Nanobody mutations at the interface with a VOC family protein

Target, a VOC family protein from Alphaproteobacteria: MSTPISEHEPNLEQGPNLEHVNVTVTDPARTAELMNQIFGWKTRWHGPSLQGGYTYHVGTDDSYLALYTPSDPKDVDRNSKQTGNLNHVGVVVADLEAVEAQVKAAGFTPFNHANYKPGRRFYFHDNDNIEFEIVSYS

Starting nanobody, numbered sequentially along the chain: QVQLVETGGGLVQAGGSLRLSCATSGFLFKDTISGWYRQAPGKERELVASITYLGSTLYADSVKGRFTISRDNAKNTISLEMNSLKPDDTAVYYCNIFQVKKRAKSNWGQGTQVTVSS

Structure prediction before any mutation:
Amino acid sequence: MSTPISEHEPNLEQGPNLEHVNVTVTDPARTAELMNQIFGWKTRWHGPSLQGGYTYHVGTDDSYLALYTPSDPKDVDRNSKQTGNLNHVGVVVADLEAVEAQVKAAGFTPFNHANYKPGRRFYFHDNDNIEFEIVSYS
Amino acid sequence: QVQLVETGGGLVQAGGSLRLSCATSGFLFKDTISGWYRQAPGKERELVASITYLGSTLYADSVKGRFTISRDNAKNTISLEMNSLKPDDTAVYYCNIFQVKKRAKSNWGQGTQVTVSS
């Protein structure tokens, strides 16, 4: 039994999509709250991980960060220059100035402002030294 | 069309209190970040406090512990309780709403003057 599918160009932008990235963090609940405060993202789910530790999923209906802390966390030297490490997370926003104000109020320091086409952007590091690139094409 | 109207400004002596209110209309309140900004003469507009639809708040360092932002999603209002006011808090205060999922830029009110005398 198949579900009817529209014959019109229903999925011009449908395809493989980046649904989530998993990042190990010191305090998933705190990072999830920061993402809500800065981007208005919502915690989609949280709970004990099947492999031990604790996880938050924070984002939109379509994509999210999985924020994981192991049950036995260790200090990790995060180095974005190491091959295979996460370099940064990019977030597109409609109002760059409004989001920058949230970043400052959250206690982080915006840097590397660039006004080159296409778009404008700035960066910040969170409490776990995760680098975010905030970009607006408006 | 979104409309924002601020009320509650005025003249108050240092150490006093004021409560600002922002009536909002013309949009769904879900998935927004709401805030109060202020602009003193000759200065750039700065964020004072913000609150998300779910109630998470941020405050500028200069007002932490003195100001409280709140929102009433049923009445579509955003409020700023300002205590222990200082002359440096003198500014025009603006209500602002940023819609997270929309491509629209922030919406602003007309502003309400707050003047704190020493």
């Amino acid at each position: 039994m198949s579900t009817p599918i529209s014959e019109h160009e229903p999925n011009l932008e449908q395809g493989p999509n980046l649904e989530h990235v998993n990042v190990t963090v010191t305090d998933p609940a705190r990072t999830a709250e920061l993402m809500n405060q800065i981007f208005g993202w919502k915690t989609r789910w949280h709970g004990p991980s099947l492999q031990g530790g604790y996880t938050y999923h924070v984002g939109t209906d379509d994509s999210y960060l999985a924020l994981y802390t192991p049950s036995d966390p260790k200090d990790v030297d995060r180095n974005s220059k190491q091959t295979g490490n996460l370099n940064h997370v990019g977030v597109v926003v409609a109002d760059l100035e409004a989001v920058e104000a949230q970043v400052k109020a959250a206690g982080f320091t915006p840097f590397n402002h660039a006004n080159y086409k296409p778009g404008r952007r700035f960066y910040f590091h969170d409490n776990d030294n995760i680098e975010f690139e905030i970009v607006s094409y408006s | 069309q979104v409309q924002l109207v601020e009320t509650g400004g005025g003249l108050v002596q240092a150490g006093g209190s004021l409560r600002l209110s922002c009536a909002t209309s013309g949009f769904l309140f879900k998935d927004t970040i709401s805030g109060w900004y202020r602009q003193a003469p000759g200065k750039e507009r700065e964020l004072v406090a913000s609150i998300t639809y779910l109630g998470s708040t941020l405050y500028a360092d200069s007002v932490k512990g003195r100001f409280t932002i709140s929102r009433d999603n049923a009445k579509n209002t955003i409020s700023l309780e300002m205590n222990s006011l200082k002359p440096d808090d003198t500014a025009v205060y603006y209500c602002n709403i940023f819609q997270v999922k929309k491509r629209a830029k922030s919406n602003w009110g007309q502003g309400t003057q707050v003047t704190v005398s020493s």

All structures and binding effects described here were computed, so experiments might show something different.

The first mutant combined S56N, Y59P, K101L and S106I. In the binder's CDR2, Ser56 hydrogen-bonded to target Glu33 and Gln37, and Tyr59 grazed target Ala105. In CDR3, Lys101 formed a salt bridge with target Asp61 near target Lys42, and Ser106 hydrogen-bonded to target Asp95. Predicted binding was greatly reduced, and no reliable pose emerged. Disturbing several polar contacts at once was a likely cause.

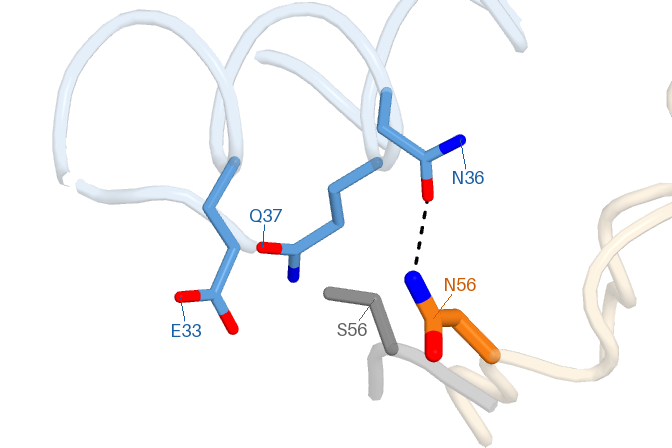
S56N beside target Glu33, Asn36 and Gln37, with the old side chain gray, the new one orange and target residues blue. These views use one predicted model apiece and draw its polar contacts as dashes; only those that persist from model to model count as bonds in the text.

T52L, S56K, Y59V and F98H changed binder Ser56 and Tyr59 again, along with Thr52, which hydrogen-bonded to target Asn36, and Phe98, which lay against target Asp95, Ala98 and Val99. The set was predicted to destabilize the complex severely. The binder could not be placed with confidence, perhaps because leucine lacks the threonine hydroxyl and histidine suits a largely nonpolar patch less well.

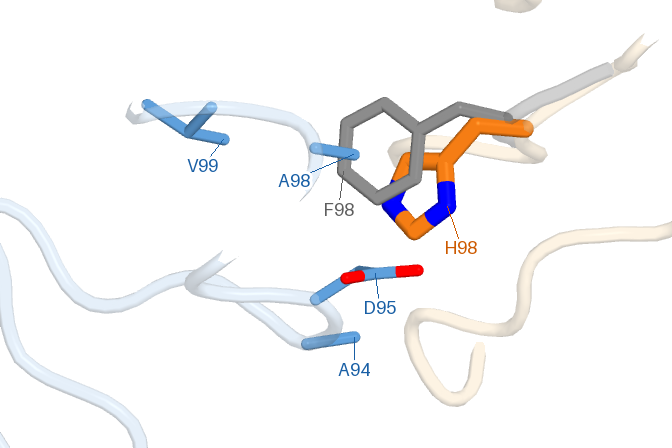
F98H overlaid on the parent pose, with target Asp95, Ala98 and Val99.

S34P and K105E replaced binder Ser34, which had no lasting target contact, and Lys105, which sat near the like charge of target Arg120. The modelled interface deteriorated sharply, leaving its geometry uncertain. Glutamate should suit a nearby arginine, so proline may have distorted the end of CDR1, though the two effects were not separated.

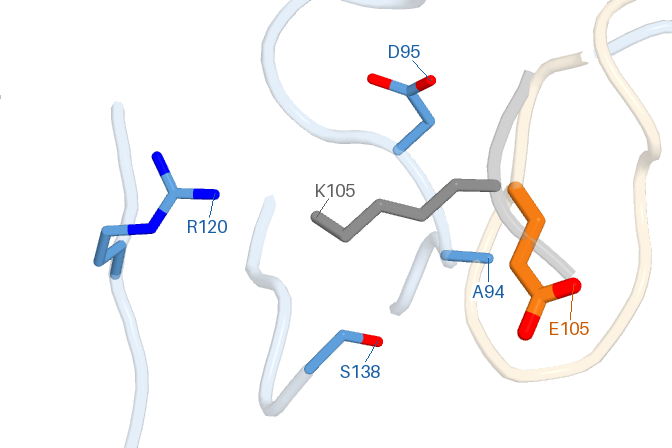
K105E overlaid on the parent pose, near target Asp95 and Arg120.

S50N and V100M altered binder Ser50, hydrogen-bonded to target Gln102, and Val100, which rested on target Phe39. Predicted binding fell steeply, with no dependable arrangement of the chains. Either larger side chain might have crowded its site.

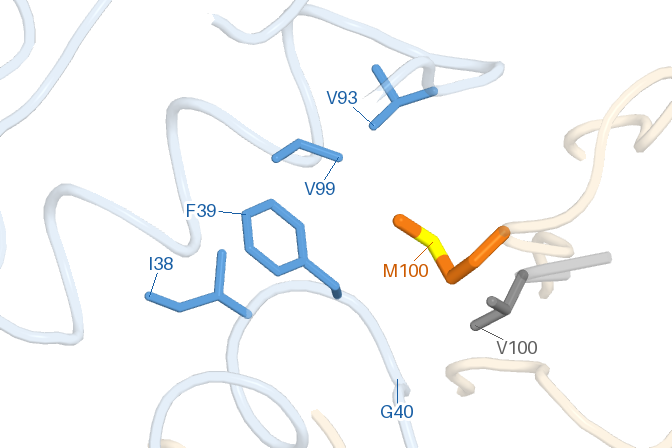
V100M with target Ile38, Phe39 and Gly40.

Next came L54I and K102R. Binder Leu54 in CDR2 leaned on target Lys42, while Lys102 in CDR3 only brushed target Ala94. Predicted binding improved, and this mutant replaced the starting design as the parent sequence. Ile54 now packed against target Asn36, whereas Arg102 stayed peripheral. The branching of isoleucine may have fitted the target helix better, but neither mutation was tested alone.

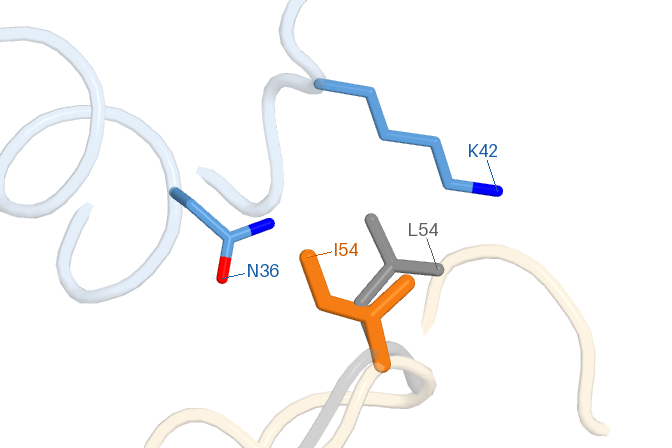
L54I with target Asn36 and Lys42.

K30S, I54L, A104R and K105P combined a reversal at binder position 54 with changes to Lys30 and Ala104, which skimmed target Lys42 and Ala94 respectively, and Lys105, which lay on target Asp95. The modelled interface deteriorated, and the parent was kept. Leu54 still met target Asn36, Arg104 remained marginal, and binder Tyr53 gained a hydrogen bond to target Gly40. However, Ser30 and Pro105 made no steady contact, binder Tyr37 left target Ala101, and binder Phe98 and Ser106 each lost a contact with target Asp95. Proline may have bent CDR3 away from that aspartate.

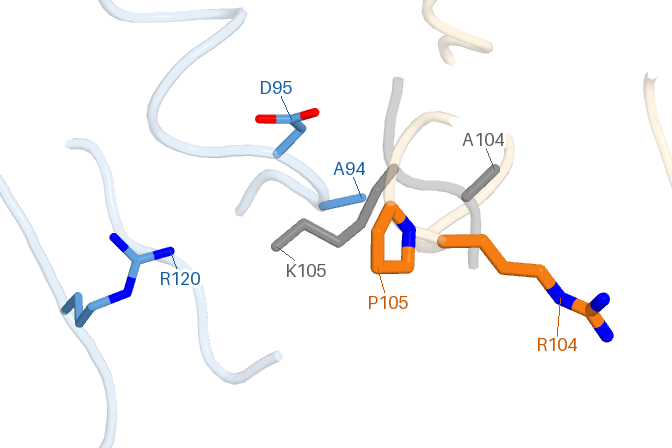
K105P and A104R with target Ala94, Asp95 and Arg120.

T57V and R102K changed binder Thr57, whose backbone hydrogen-bonded to target Gln37, and Arg102, at the fringe of target Ala94. The pair was predicted to destabilize the complex. Lys102 touched as lightly as arginine had, while Val57 kept only a glancing contact with target Gln37. A small CDR2 shift that broke the backbone bond could explain the loss.

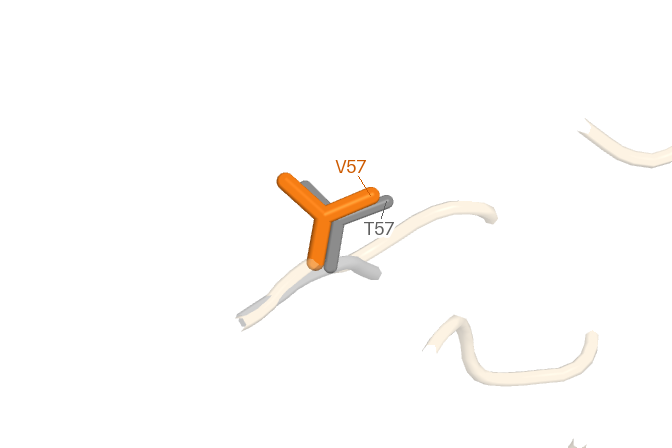
T57V, with no target residue near enough to be drawn.

L58F and F98D involved two hydrophobic binder residues: Leu58, set against target Gln37, Ala105 and Ala106, and Phe98, against target Asp95, Ala98 and Val99. Predicted binding was much reduced, and no trustworthy pose was found. A ring may have been too bulky at position 58, and aspartate at 98 would probably be costly to bury against nonpolar side chains.

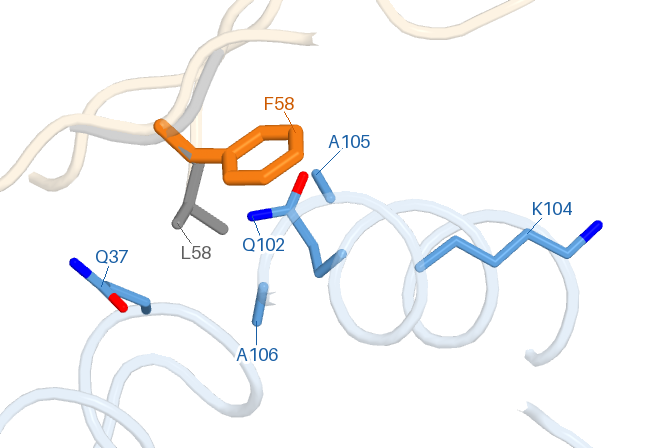
L58F overlaid on the parent pose, with target Gln37, Gln102, Ala105 and Ala106.

D31E and R102G lengthened binder Asp31 in CDR1, a salt-bridge partner of target Lys42, and removed the arginine side chain beside target Ala94. These mutations were predicted to stabilize the complex and entered the parent sequence. Glu31 kept the bridge, and Gly102 remained at the edge. Binder Tyr53 gained packing and a hydrogen bond to the backbone of target Gly40, although Phe98 slipped off target Asp95. The longer acid or a more flexible CDR3 may have let the loops settle differently.

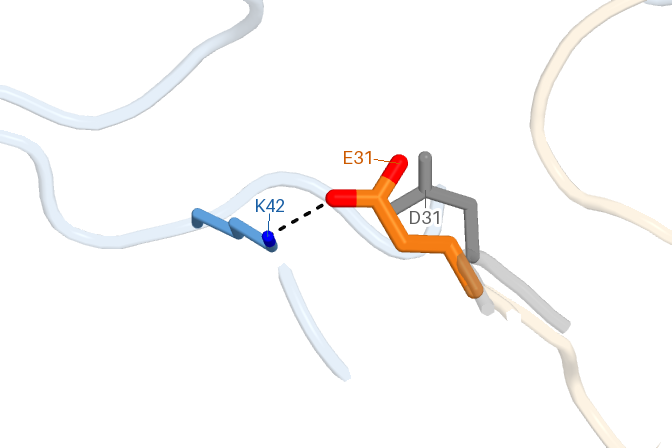
D31E beside target Lys42.

S50Y and I54L replaced the binder serine bonded to target Gln102 and the isoleucine resting on target Asn36. The modelled interface deteriorated badly and had no well-defined pose. Leucine at 54 had allowed a defined complex before, so the bulk of Tyr50 was the likelier problem.

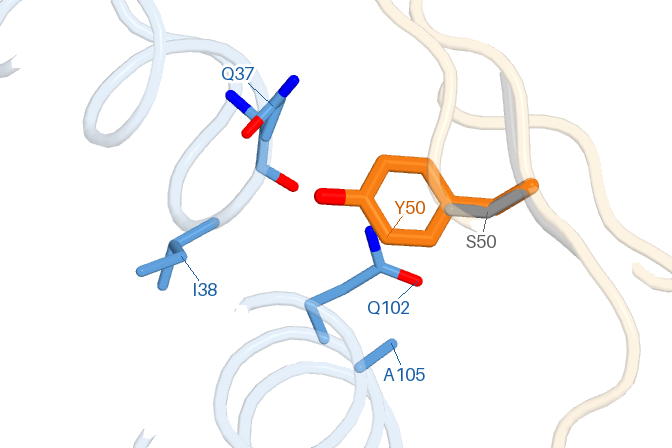
S50Y overlaid on the parent pose, among target Gln37, Ile38, Gln102 and Ala105.

E31D and R103S shortened the binder acid paired with target Lys42 and replaced Arg103, which scarcely reached target Ala94. A large drop in predicted binding followed. Asp31 kept the salt bridge and Ser103 stayed marginal. Binder Tyr53 lost its hold on target Gly40, while binder Ile33 and Val100 gained packing on target Gln102 and Phe39 respectively. These contacts did not readily explain so large a loss.

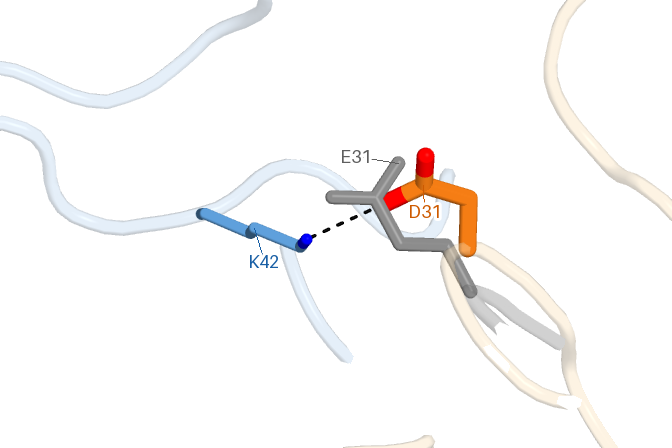
E31D beside target Lys42.

I33T and I54T put threonine in place of binder Ile33, loosely touching target Asn36 through Gly40 and Gln102, and Ile54, against target Asn36. They were predicted to destabilize the complex strongly, and the binder's position became uncertain. One or both sites probably benefited from a larger nonpolar side chain.

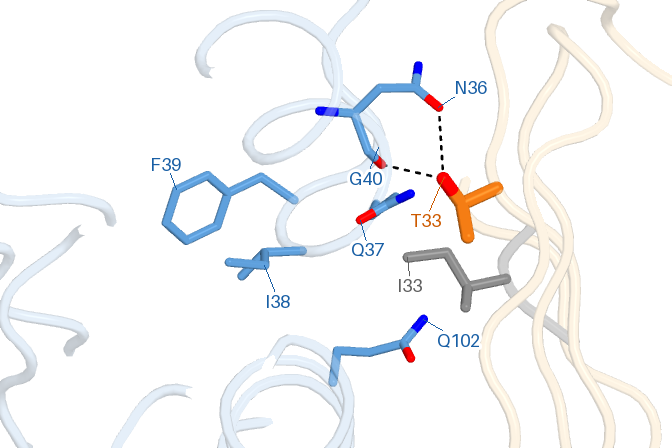
I33T with target Asn36 through Gly40 and Gln102.

S56Y and F98D revisited binder Ser56, bonded to target Glu33 and Gln37, and Phe98, now resting on target Ala98. Predicted binding was far weaker, without a credible pose. Tyrosine probably could not reproduce the short reach of serine, and aspartate again brought charge to a nonpolar patch.

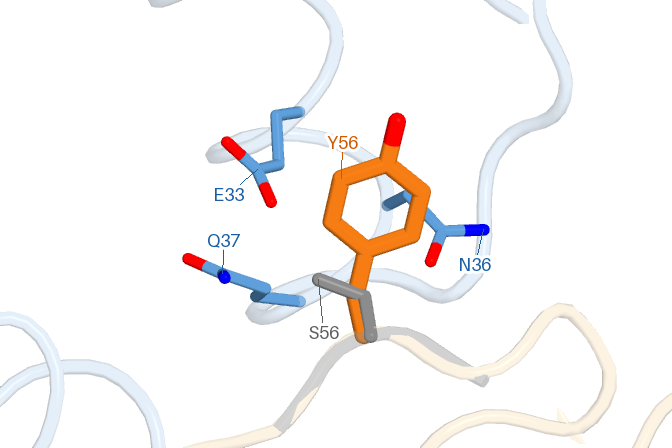
S56Y overlaid on the parent pose, with target Glu33, Asn36 and Gln37.

E31W and S56T exchanged the binder's acid facing target Lys42 and its serine facing target Glu33 and Gln37. The modelled interface deteriorated greatly, and new contacts could not be assigned. Tryptophan cannot form the salt bridge, and even the extra methyl of threonine may have disturbed the hydrogen bonds.

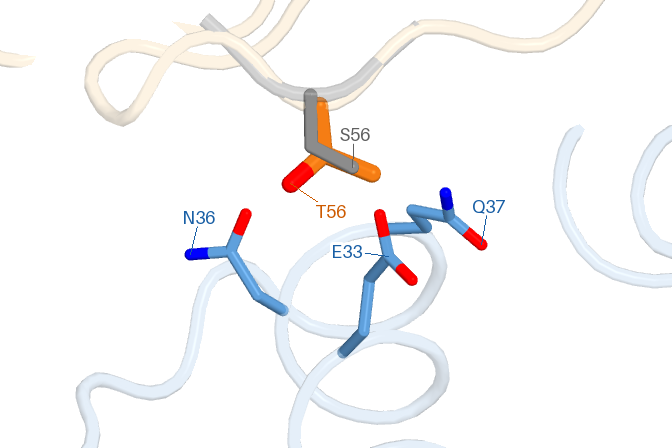
S56T overlaid on the parent pose, with target Glu33, Asn36 and Gln37.

E31K, T57Y, V100Y and K105H spanned all three binder loops, at residues contacting target Lys42, Gln37, Gly40 and Asp95 respectively. Together they were predicted to be highly destabilizing, and no convincing complex formed in the model. Lys31 would be expected to repel target Lys42, and the tyrosines may have added crowding.

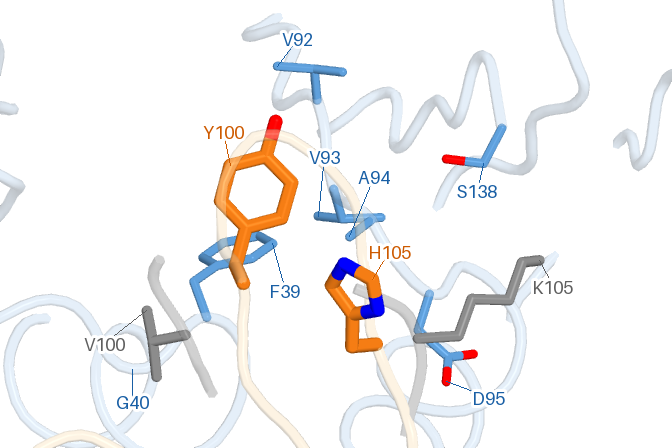
V100Y and K105H overlaid on the parent pose, with target Phe39, Gly40, Ala94 and Asp95.

Another mutant carried E31D, S50T, Y53D and T57Q. In the parent, Glu31 paired with target Lys42, while Ser50, Tyr53 and the Thr57 backbone hydrogen-bonded to target Gln102, Gly40 and Gln37 respectively. The modelled interface improved, and all four mutations were kept. Binder Asp31 and Asp53 both formed salt bridges with target Lys42, and Gln57 preserved the backbone bond. Binder Ile33, Leu47 and Ile54 gained packing on target Gln102, Ala105 and Lys42 respectively. Thr50 made no steady contact, and binder Lys101 lost its bridge to target Asp61. Added charge pairing and packing plausibly outweighed those losses, though no single mutation could be credited.

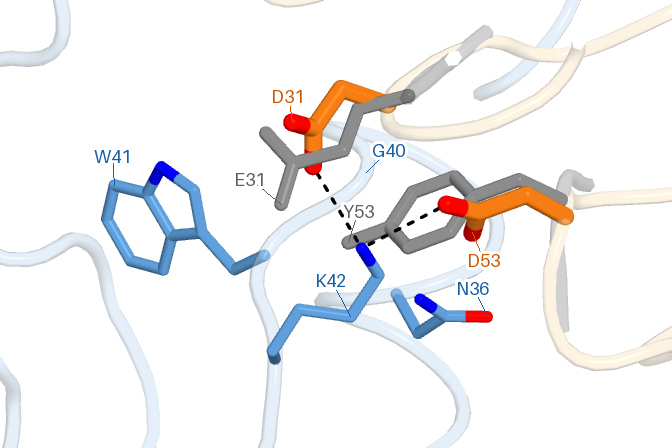
Y53D and E31D with target Asn36, Gly40, Trp41 and Lys42.

This mutant was the best overall, with predicted binding greatly improved over the start through the net mutations S50T, Y53D, L54I, T57Q and K102G.

Final sequence: QVQLVETGGGLVQAGGSLRLSCATSGFLFKDTISGWYRQAPGKERELVATITDIGSQLYADSVKGRFTISRDNAKNTISLEMNSLKPDDTAVYYCNIFQVKGRAKSNWGQGTQVTVSS

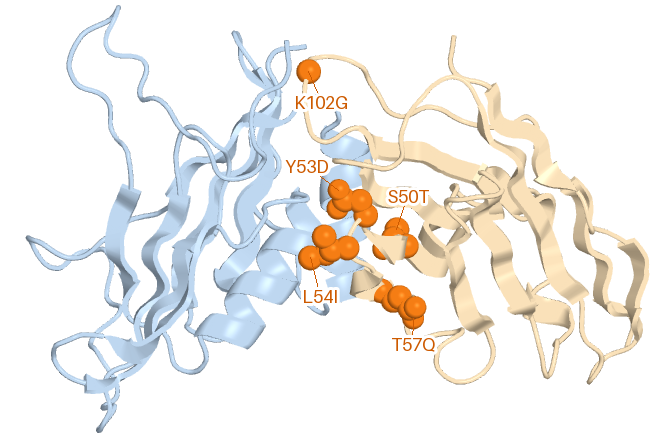
The final complex, with the target pale blue, the binder pale orange and side chains that differ from the start as orange spheres.

Overall, the predictions favored acids at binder positions 31 and 53 around target Lys42, with isoleucine beside them at 54. Along the target helix bearing Glu33, Asn36 and Gln37, they favored the small hydroxyl side chains of binder Thr52 and Ser56 and a backbone hydrogen bond from position 57. Hydrophobic or aromatic binder residues Ile33, Tyr37, Leu47, Leu58 and Phe98 covered the target helix from Ala98 to Ala106. Binder Val100 rested on target Gly40, and Lys105 and Ser106 held target Asp95, while position 102 needed no side chain.

The changes to avoid, all inferred from combined mutations, were replacement of binder Ser56, polar or charged residues at 98, loss of the acid at 31, threonines at 33 and 54, bulky side chains at 50, 58 or 100, and prolines at 34, 59 or 105.